Reading a nanobody interface on flagellar protein FlaF

The surface this nanobody covers on its target, the flagellar protein FlaF from Breoghania, is largely helical. Leucines and aromatic side chains lie among charged residues, and neighbouring loops complete the site.

Target sequence: MYNQATAAYQKMSQTGVNPRDLEATLLMKAAGKLQNVVDHWDEVSRSELSEQLTYNRRLWTFLLAAVSEADNPLPEAIKLNITNLGVFIMNRTLEVMYKPDPQRLLSLISINRNIAEGLRGRG

Starting nanobody: QLQLVESGGGLVQAGGSMRLSCAASRNVDGYAVGWHRQAPGKQRELVAKILWDKPDYADSVKGRFTISRDNTKNTVYLQMNSLKVEDTAVYYCAAQRMLNIKDYWGQGTQVTVSS

All structures and binding effects described here are computed predictions, not measurements. Numbering runs sequentially along each chain and follows no antibody scheme. Residues belong to the binder unless marked as the target's, and CDR1, CDR2 and CDR3 are its binding loops. Each mutant is compared with the reference, the best design so far, which at first is the starting nanobody.

Problem: A32 in CDR1 grazes target L22, and N100 in CDR3 makes a backbone hydrogen bond to target R20. How do A32G and N100L alter the way the binder recognises FlaF?

Solution: Predicted recognition worsens greatly, and no reliable binding pose emerges. Glycine may loosen CDR1, or leucine may suit the CDR3 backbone poorly, but the two effects cannot be separated.

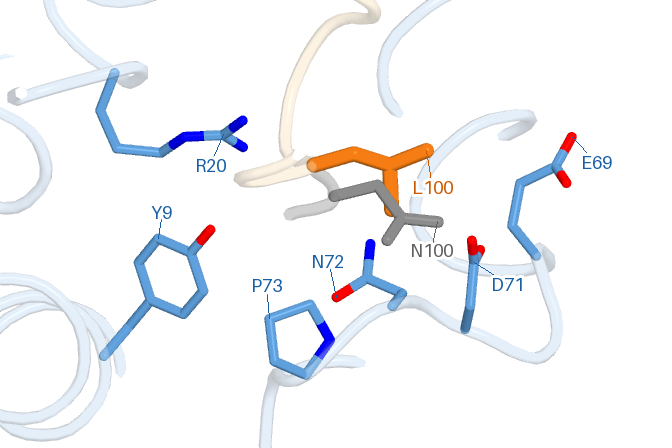
N100L near target R20 and N72, with the old side chain in gray, the new one in orange and target residues in blue. Here and below, any dashes link polar atoms that lie close in one sampled model; a bond that most other predictions lack is treated as absent in the text.

Problem: K49 in CDR2 rests against target L22, and Q96 in CDR3 hydrogen-bonds to target R20. In your view, is K49M with Q96A a gain or a loss for binding?

Solution: Seemingly a large loss, as modelled, with the binder's placement left uncertain. Both substitutions remove polar groups, which this part of the interface may need.

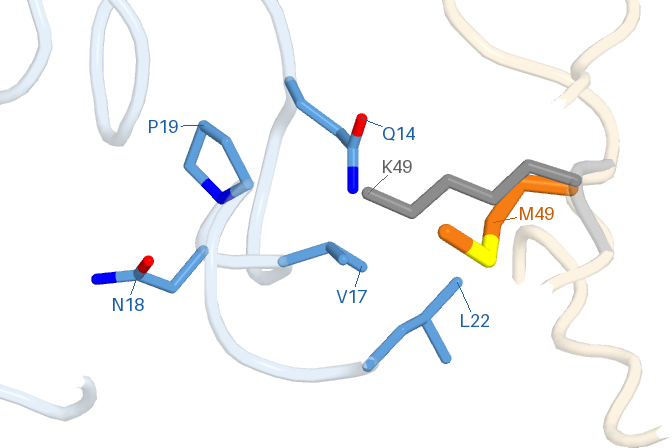
K49M, laid onto the reference pose, near target V17, N18 and L22.

Problem: In CDR2, L51 nestles against target L22, E23 and L26, while I50 and D56 only brush target L22. What verdict would you give I50L, L51M and D56G together?

Solution: Strongly unfavourable; predicted binding goes down. There is no trustworthy pose to explain why, though a flexible methionine and a glycine could unsettle the loop.

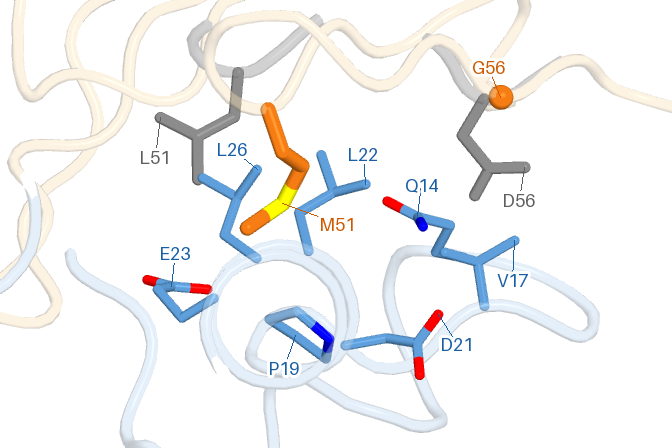
L51M and D56G, laid onto the reference pose, near target L22, E23 and L26.

Problem: L51S shrinks the leucine touching target L22, E23 and L26, and D56W enlarges the aspartate skimming target L22. Does this version improve on the reference?

Solution: No, predicted binding declines steeply, and the mutant finds no convincing position. Serine probably gives up hydrophobic contact, and tryptophan may be too bulky.

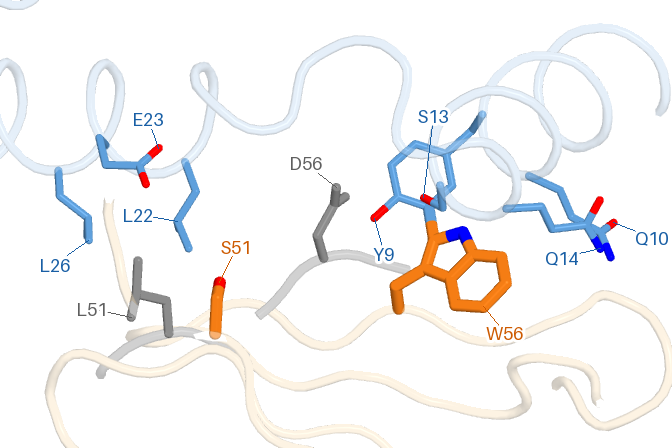
L51S and D56W with target Q14, L22 and L26.

Problem: W52 in CDR2 spans target L26, Y55, R58, L59 and F62, while the binder's L51 covers target L22, E23 and L26. Assume L51I and W52D are introduced. Is binding predicted to drop?

Solution: Yes, it is predicted to drop sharply, with no dependable pose. A small, charged aspartate is a plausible misfit for this mostly hydrophobic patch, although isoleucine may contribute.

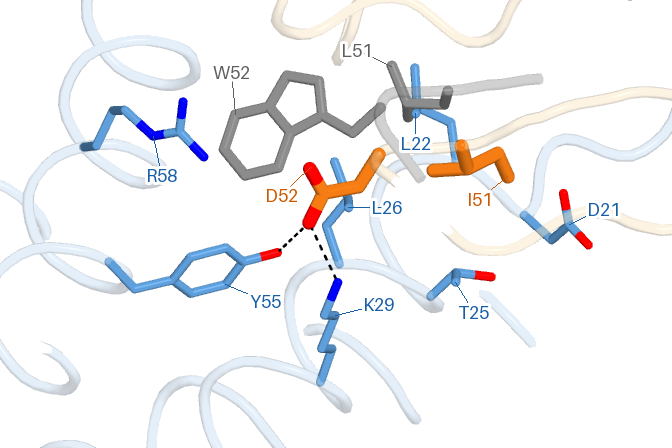
W52D and L51I with target L22, L26, Y55 and R58.

Problem: In CDR3, R97 lies against target E69 and forms a salt bridge with it, and I101 leans on target P73. What is the likely effect of R97Q with I101T?

Solution: A large predicted gain in binding, and this mutant becomes the reference. Q97 makes a backbone hydrogen bond to target R20 and meets target A66, while T101 only skims target R20 and P73. The loop may sit more comfortably, but neither substitution can claim the gain alone.

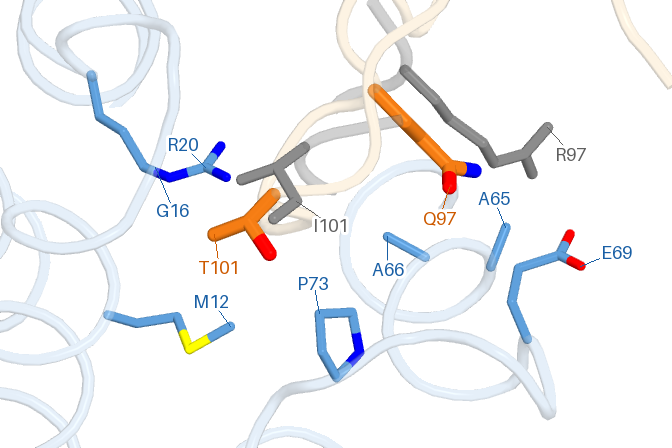
R97Q and I101T with target R20, A66, E69 and P73.

Problem: Q97 contacts target R20 and A66, and M98 fits among target E23, L59, F62 and L63. L99 touches target L63 and L119, with backbone hydrogen bonds to target E23 and N72. How do Q97N, M98L and L99I alter recognition?

Solution: Modelled recognition worsens markedly, leaving no credible pose. Each substitution keeps its chemical class, which suggests that length and branching matter along this stretch of CDR3.

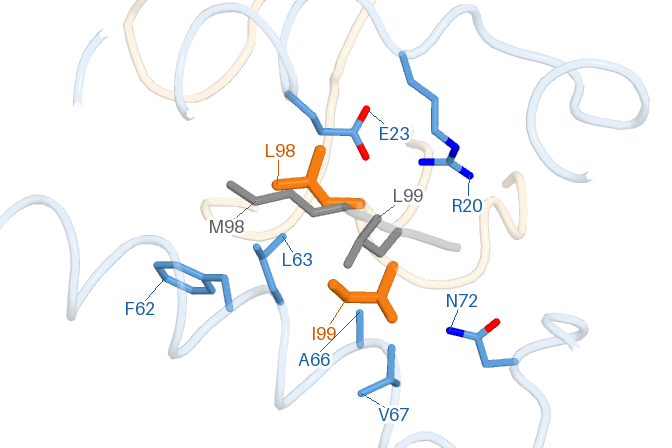
L99I and M98L, laid onto the reference pose, near target E23, F62 and L63.

Problem: D29 in CDR1 pairs with target R58 and touches target F62. Q97 and N100 both make backbone hydrogen bonds to target R20, and touch target A66 and N72 respectively. Would you call D29E, Q97R and N100S together a gain or a loss?

Solution: A gain, by the prediction, and all three carry forward alongside T101. E29 keeps the same partners, R97 regains its salt bridge to target E69 while lying along target A65 and A66, and S100 makes a backbone hydrogen bond to target Y9. Elsewhere, A32 reaches target P19 and framework H36 reaches target G16 and V17, though K102 loses its salt bridge to target D71. Wider coverage of that target loop may account for the gain.

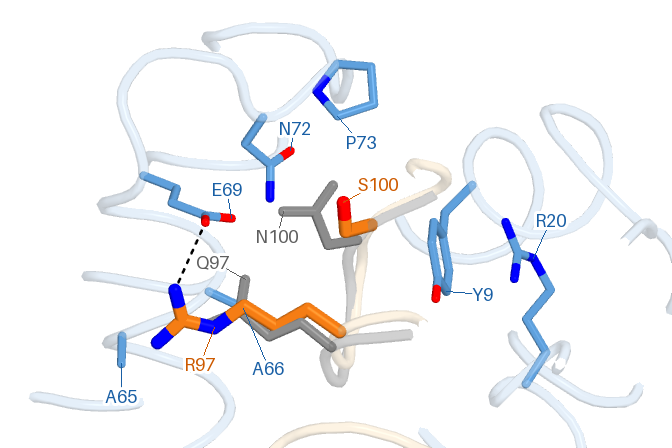
Q97R and N100S with target Y9, A65, A66 and E69.

Problem: L51 and W52 cover the helical patch that includes target L22, L26 and F62. D56 touches target L22, close to the like charge of target D21. What is your verdict on L51K, W52Y and D56N?

Solution: Very unfavourable; computed binding falls and the pose becomes uncertain. Any relief of charge repulsion is probably outweighed by placing a lysine and a smaller ring on hydrophobic surface.

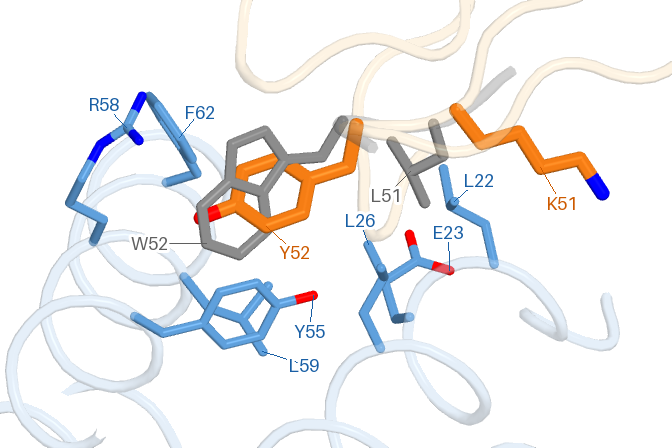
W52Y and L51K with target L22, L26, Y55 and F62.

Problem: L99 touches target Y9, L63 and I82, with backbone hydrogen bonds to target Y9, E23 and N72. S100 also has a backbone bond to target Y9. Does L99I with S100N bind better than the reference?

Solution: No, predicted binding declines greatly. I99 now sits against target E23, L63, V67 and L119, N100 touches target N72, and neither bonds to target Y9. K49 also loses a salt bridge to target D21, so a changed CDR3 shape may disturb the wider interface.

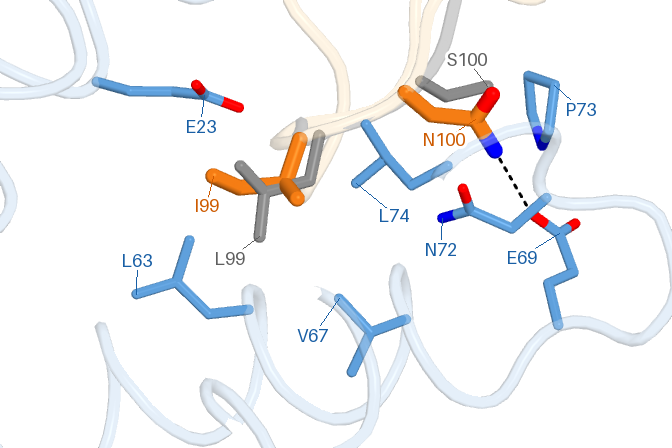
L99I and S100N with target E23, L63, V67 and N72.

Problem: In CDR2, D53 forms a salt bridge with target K29 and both touches and hydrogen-bonds to target Y55. K54 lies on target T25 and L26. Suppose D53E and K54V are introduced. Is binding predicted to drop?

Solution: No, it is predicted to rise, making this the reference. E53 keeps the aspartate's interactions and also rests against target K29, while V54 still covers target T25 and L26. Glutamate's reach may help, as may an uncharged side chain beside leucine; their shares are unknown.

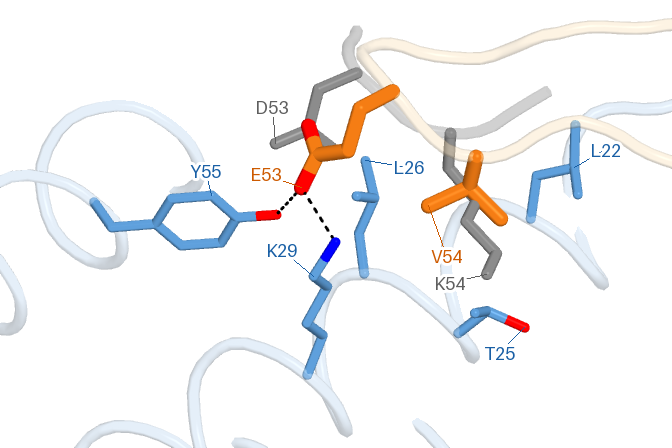
D53E and K54V with target T25, L26, K29 and Y55.

Problem: E29 engages target R58 and F62, and W52 spans target L26, Y55, R58, L59 and F62. What is the likely effect of E29D with W52F?

Solution: A predicted loss in binding. D29 keeps both partners, but F52 no longer reaches target Y55, and V54 slips off target T25. The smaller ring probably fills the patch less well, though the shorter acid may matter too.

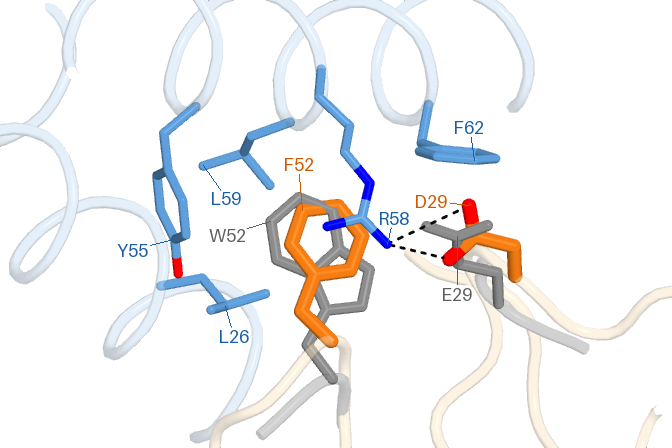
W52F and E29D with target Y55, R58 and F62.

Problem: E53 bonds to target K29 and Y55, and A94 in CDR3 touches target V17. How do E53Q and A94W alter recognition?

Solution: Predicted recognition worsens. Neither new residue holds a lasting contact, and A32 and H36 leave the target loop around V17, despite some gains along CDR3. Losing the negative charge and crowding a small site are both plausible causes.

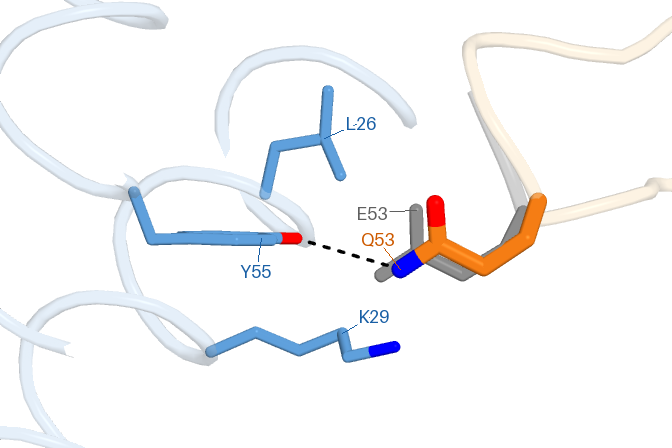
E53Q with target L26, K29 and Y55.

Problem: W52 covers the patch around target Y55 and F62, V54 touches target T25 and L26, and S100 has its backbone bond to target Y9. Are W52F, V54K and S100N together a gain or a loss?

Solution: Seemingly a heavy loss in modelled binding. F52 misses target Y55 and R58, K54 lies on target L22 and T25, and N100 merely grazes target D71, N72 and P73. Poorer fits in CDR2 and CDR3 may add up.

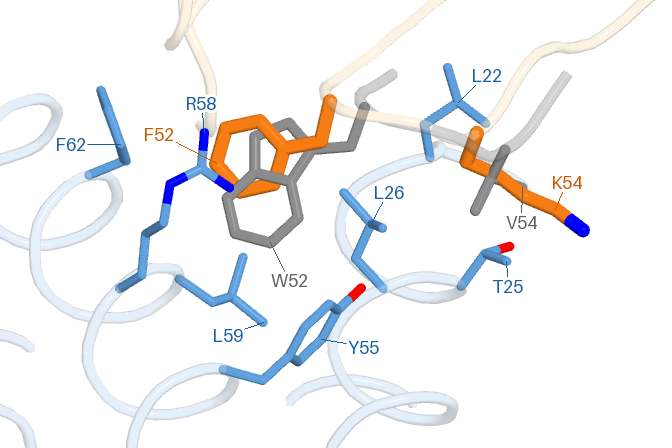
W52F and V54K with target T25, L26, Y55 and F62.

Problem: E29, E53 and R97 form salt bridges with target R58, K29 and E69 respectively. What verdict would you give E29D, E53D and R97N, which shorten all three?

Solution: Strongly unfavourable; expected binding goes down. Both aspartates keep their salt bridges, but D53 lets go of target Y55, and N97 only brushes target E23 and E69. Since uncharged glutamine serves at position 97 in an earlier reference, lost reach may matter as well as lost charge.

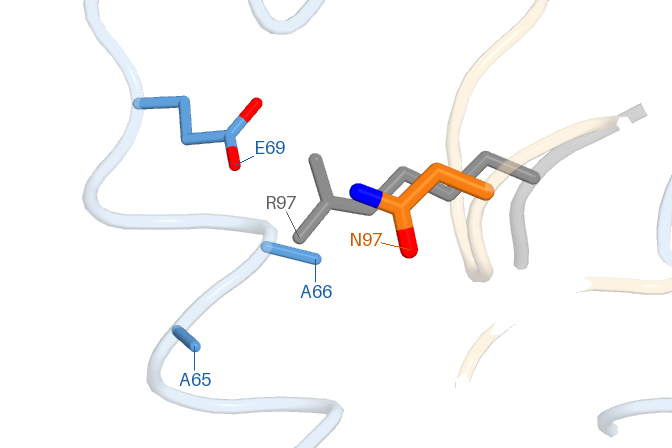
R97N with target A65, A66 and E69.

Problem: K49 touches target V17 and L22, hydrogen-bonds to the backbone of target N18 and pairs with target D21. L99 sits against target Y9, L63 and V67. Does K49T with L99Y improve on the reference?

Solution: No, computed binding declines. T49 retains only target L22. Y99 extends to target L74, I82 and L119 but loses target Y9. The extra hydrophobic contact apparently fails to repay what the two positions give up.

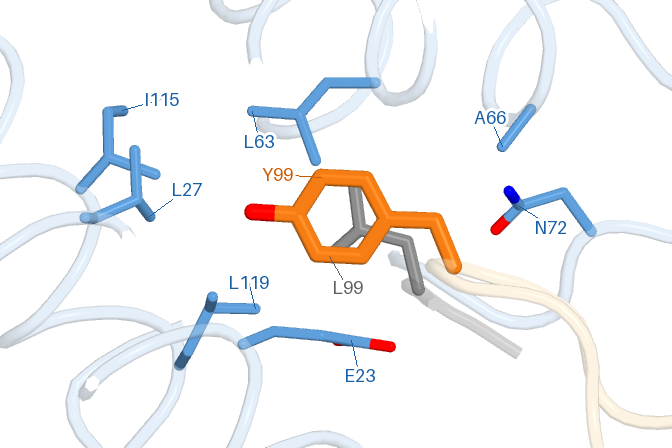
L99Y with target E23, L63, N72 and L119.

Problem: E53 engages target K29 and Y55. Q96 lies against target V17 and P19, hydrogen-bonding to the backbone of the former. Assume E53M and Q96Y are introduced. Is binding predicted to drop?

Solution: Yes, it is predicted to drop a long way. M53 finds no stable partner, Y96 scarcely reaches target R20 and E23, and K49 parts from target V17 and D21. Methionine cannot form a salt bridge, and tyrosine may be too large beside the target loop.

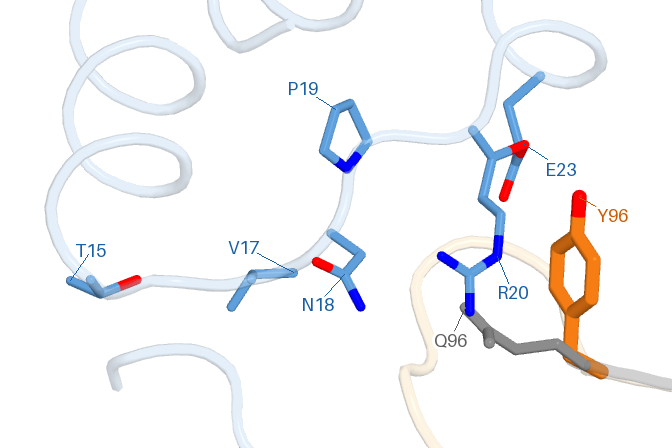
Q96Y with target V17, P19, R20 and E23.

Problem: E29 contacts target R58 and F62, G34 in CDR1 grazes target V17, and Q96 holds target V17 and P19. What is the likely effect of E29D, G34P and Q96Y?

Solution: A large predicted loss. D29 keeps its partners, P34 has no persistent contact, and Y96 rests on target P19 and bonds to its backbone. A32, H36 and K49 all lose contacts with the same target loop, suggesting that tyrosine's bulk, proline's rigidity or both spoil the fit.

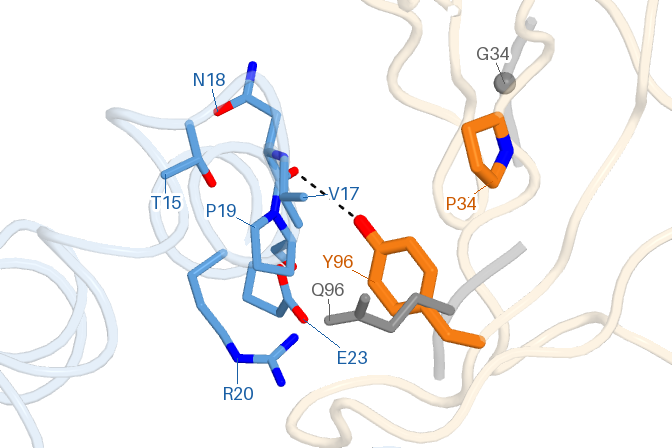
Q96Y and G34P with target V17, N18 and P19.

The best design overall is the reference established by D53E and K54V. It differs from the start by D29E, D53E, K54V, N100S and I101T, has a confidently modelled interface, and is predicted to bind far better.

Its sequence: QLQLVESGGGLVQAGGSMRLSCAASRNVEGYAVGWHRQAPGKQRELVAKILWEVPDYADSVKGRFTISRDNTKNTVYLQMNSLKVEDTAVYYCAAQRMLSTKDYWGQGTQVTVSS

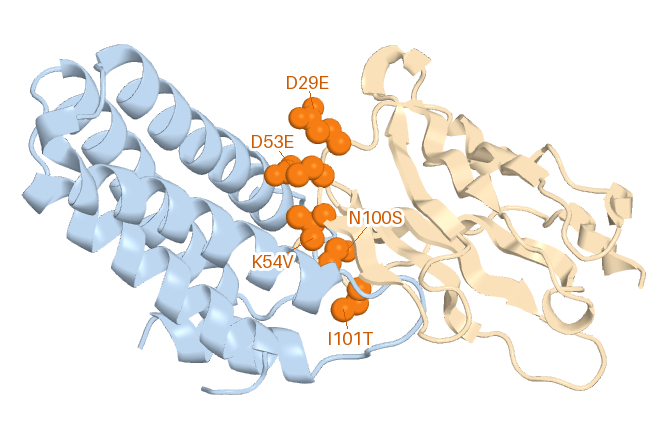
The whole final complex, with the target in pale blue, the binder in pale orange and side chains that differ from the start as orange spheres.

What, then, does FlaF want from a binder? Every mutant combines substitutions, so preferences at single positions are inferences. The predictions favour a closely fitted hydrophobic centre: L51 on target L22 and L26, the broad ring of W52 across target Y55, L59 and F62, and M98 and L99 around target L63, with V54 at the edge.

Around that centre, they favour long charged side chains, pairing E29, K49, E53 and R97 with target R58, D21, K29 and E69 respectively, although glutamine is also workable at position 97. Small polar S100 and T101 suit the surface at target Y9 and M12. The target loop from G16 to P19 is best met by Q96, framework H36 and W105, and small residues at positions 32, 34 and 94.

The predictions disfavour combinations that put polar or charged residues at 51, shrink the ring at 52, remove the charge at 49 or 53, or add bulk at 94 or 96. Even mild exchanges at 98 and 99 appear only in poorer mutants, so the shape of a side chain deserves as much attention as its chemical class.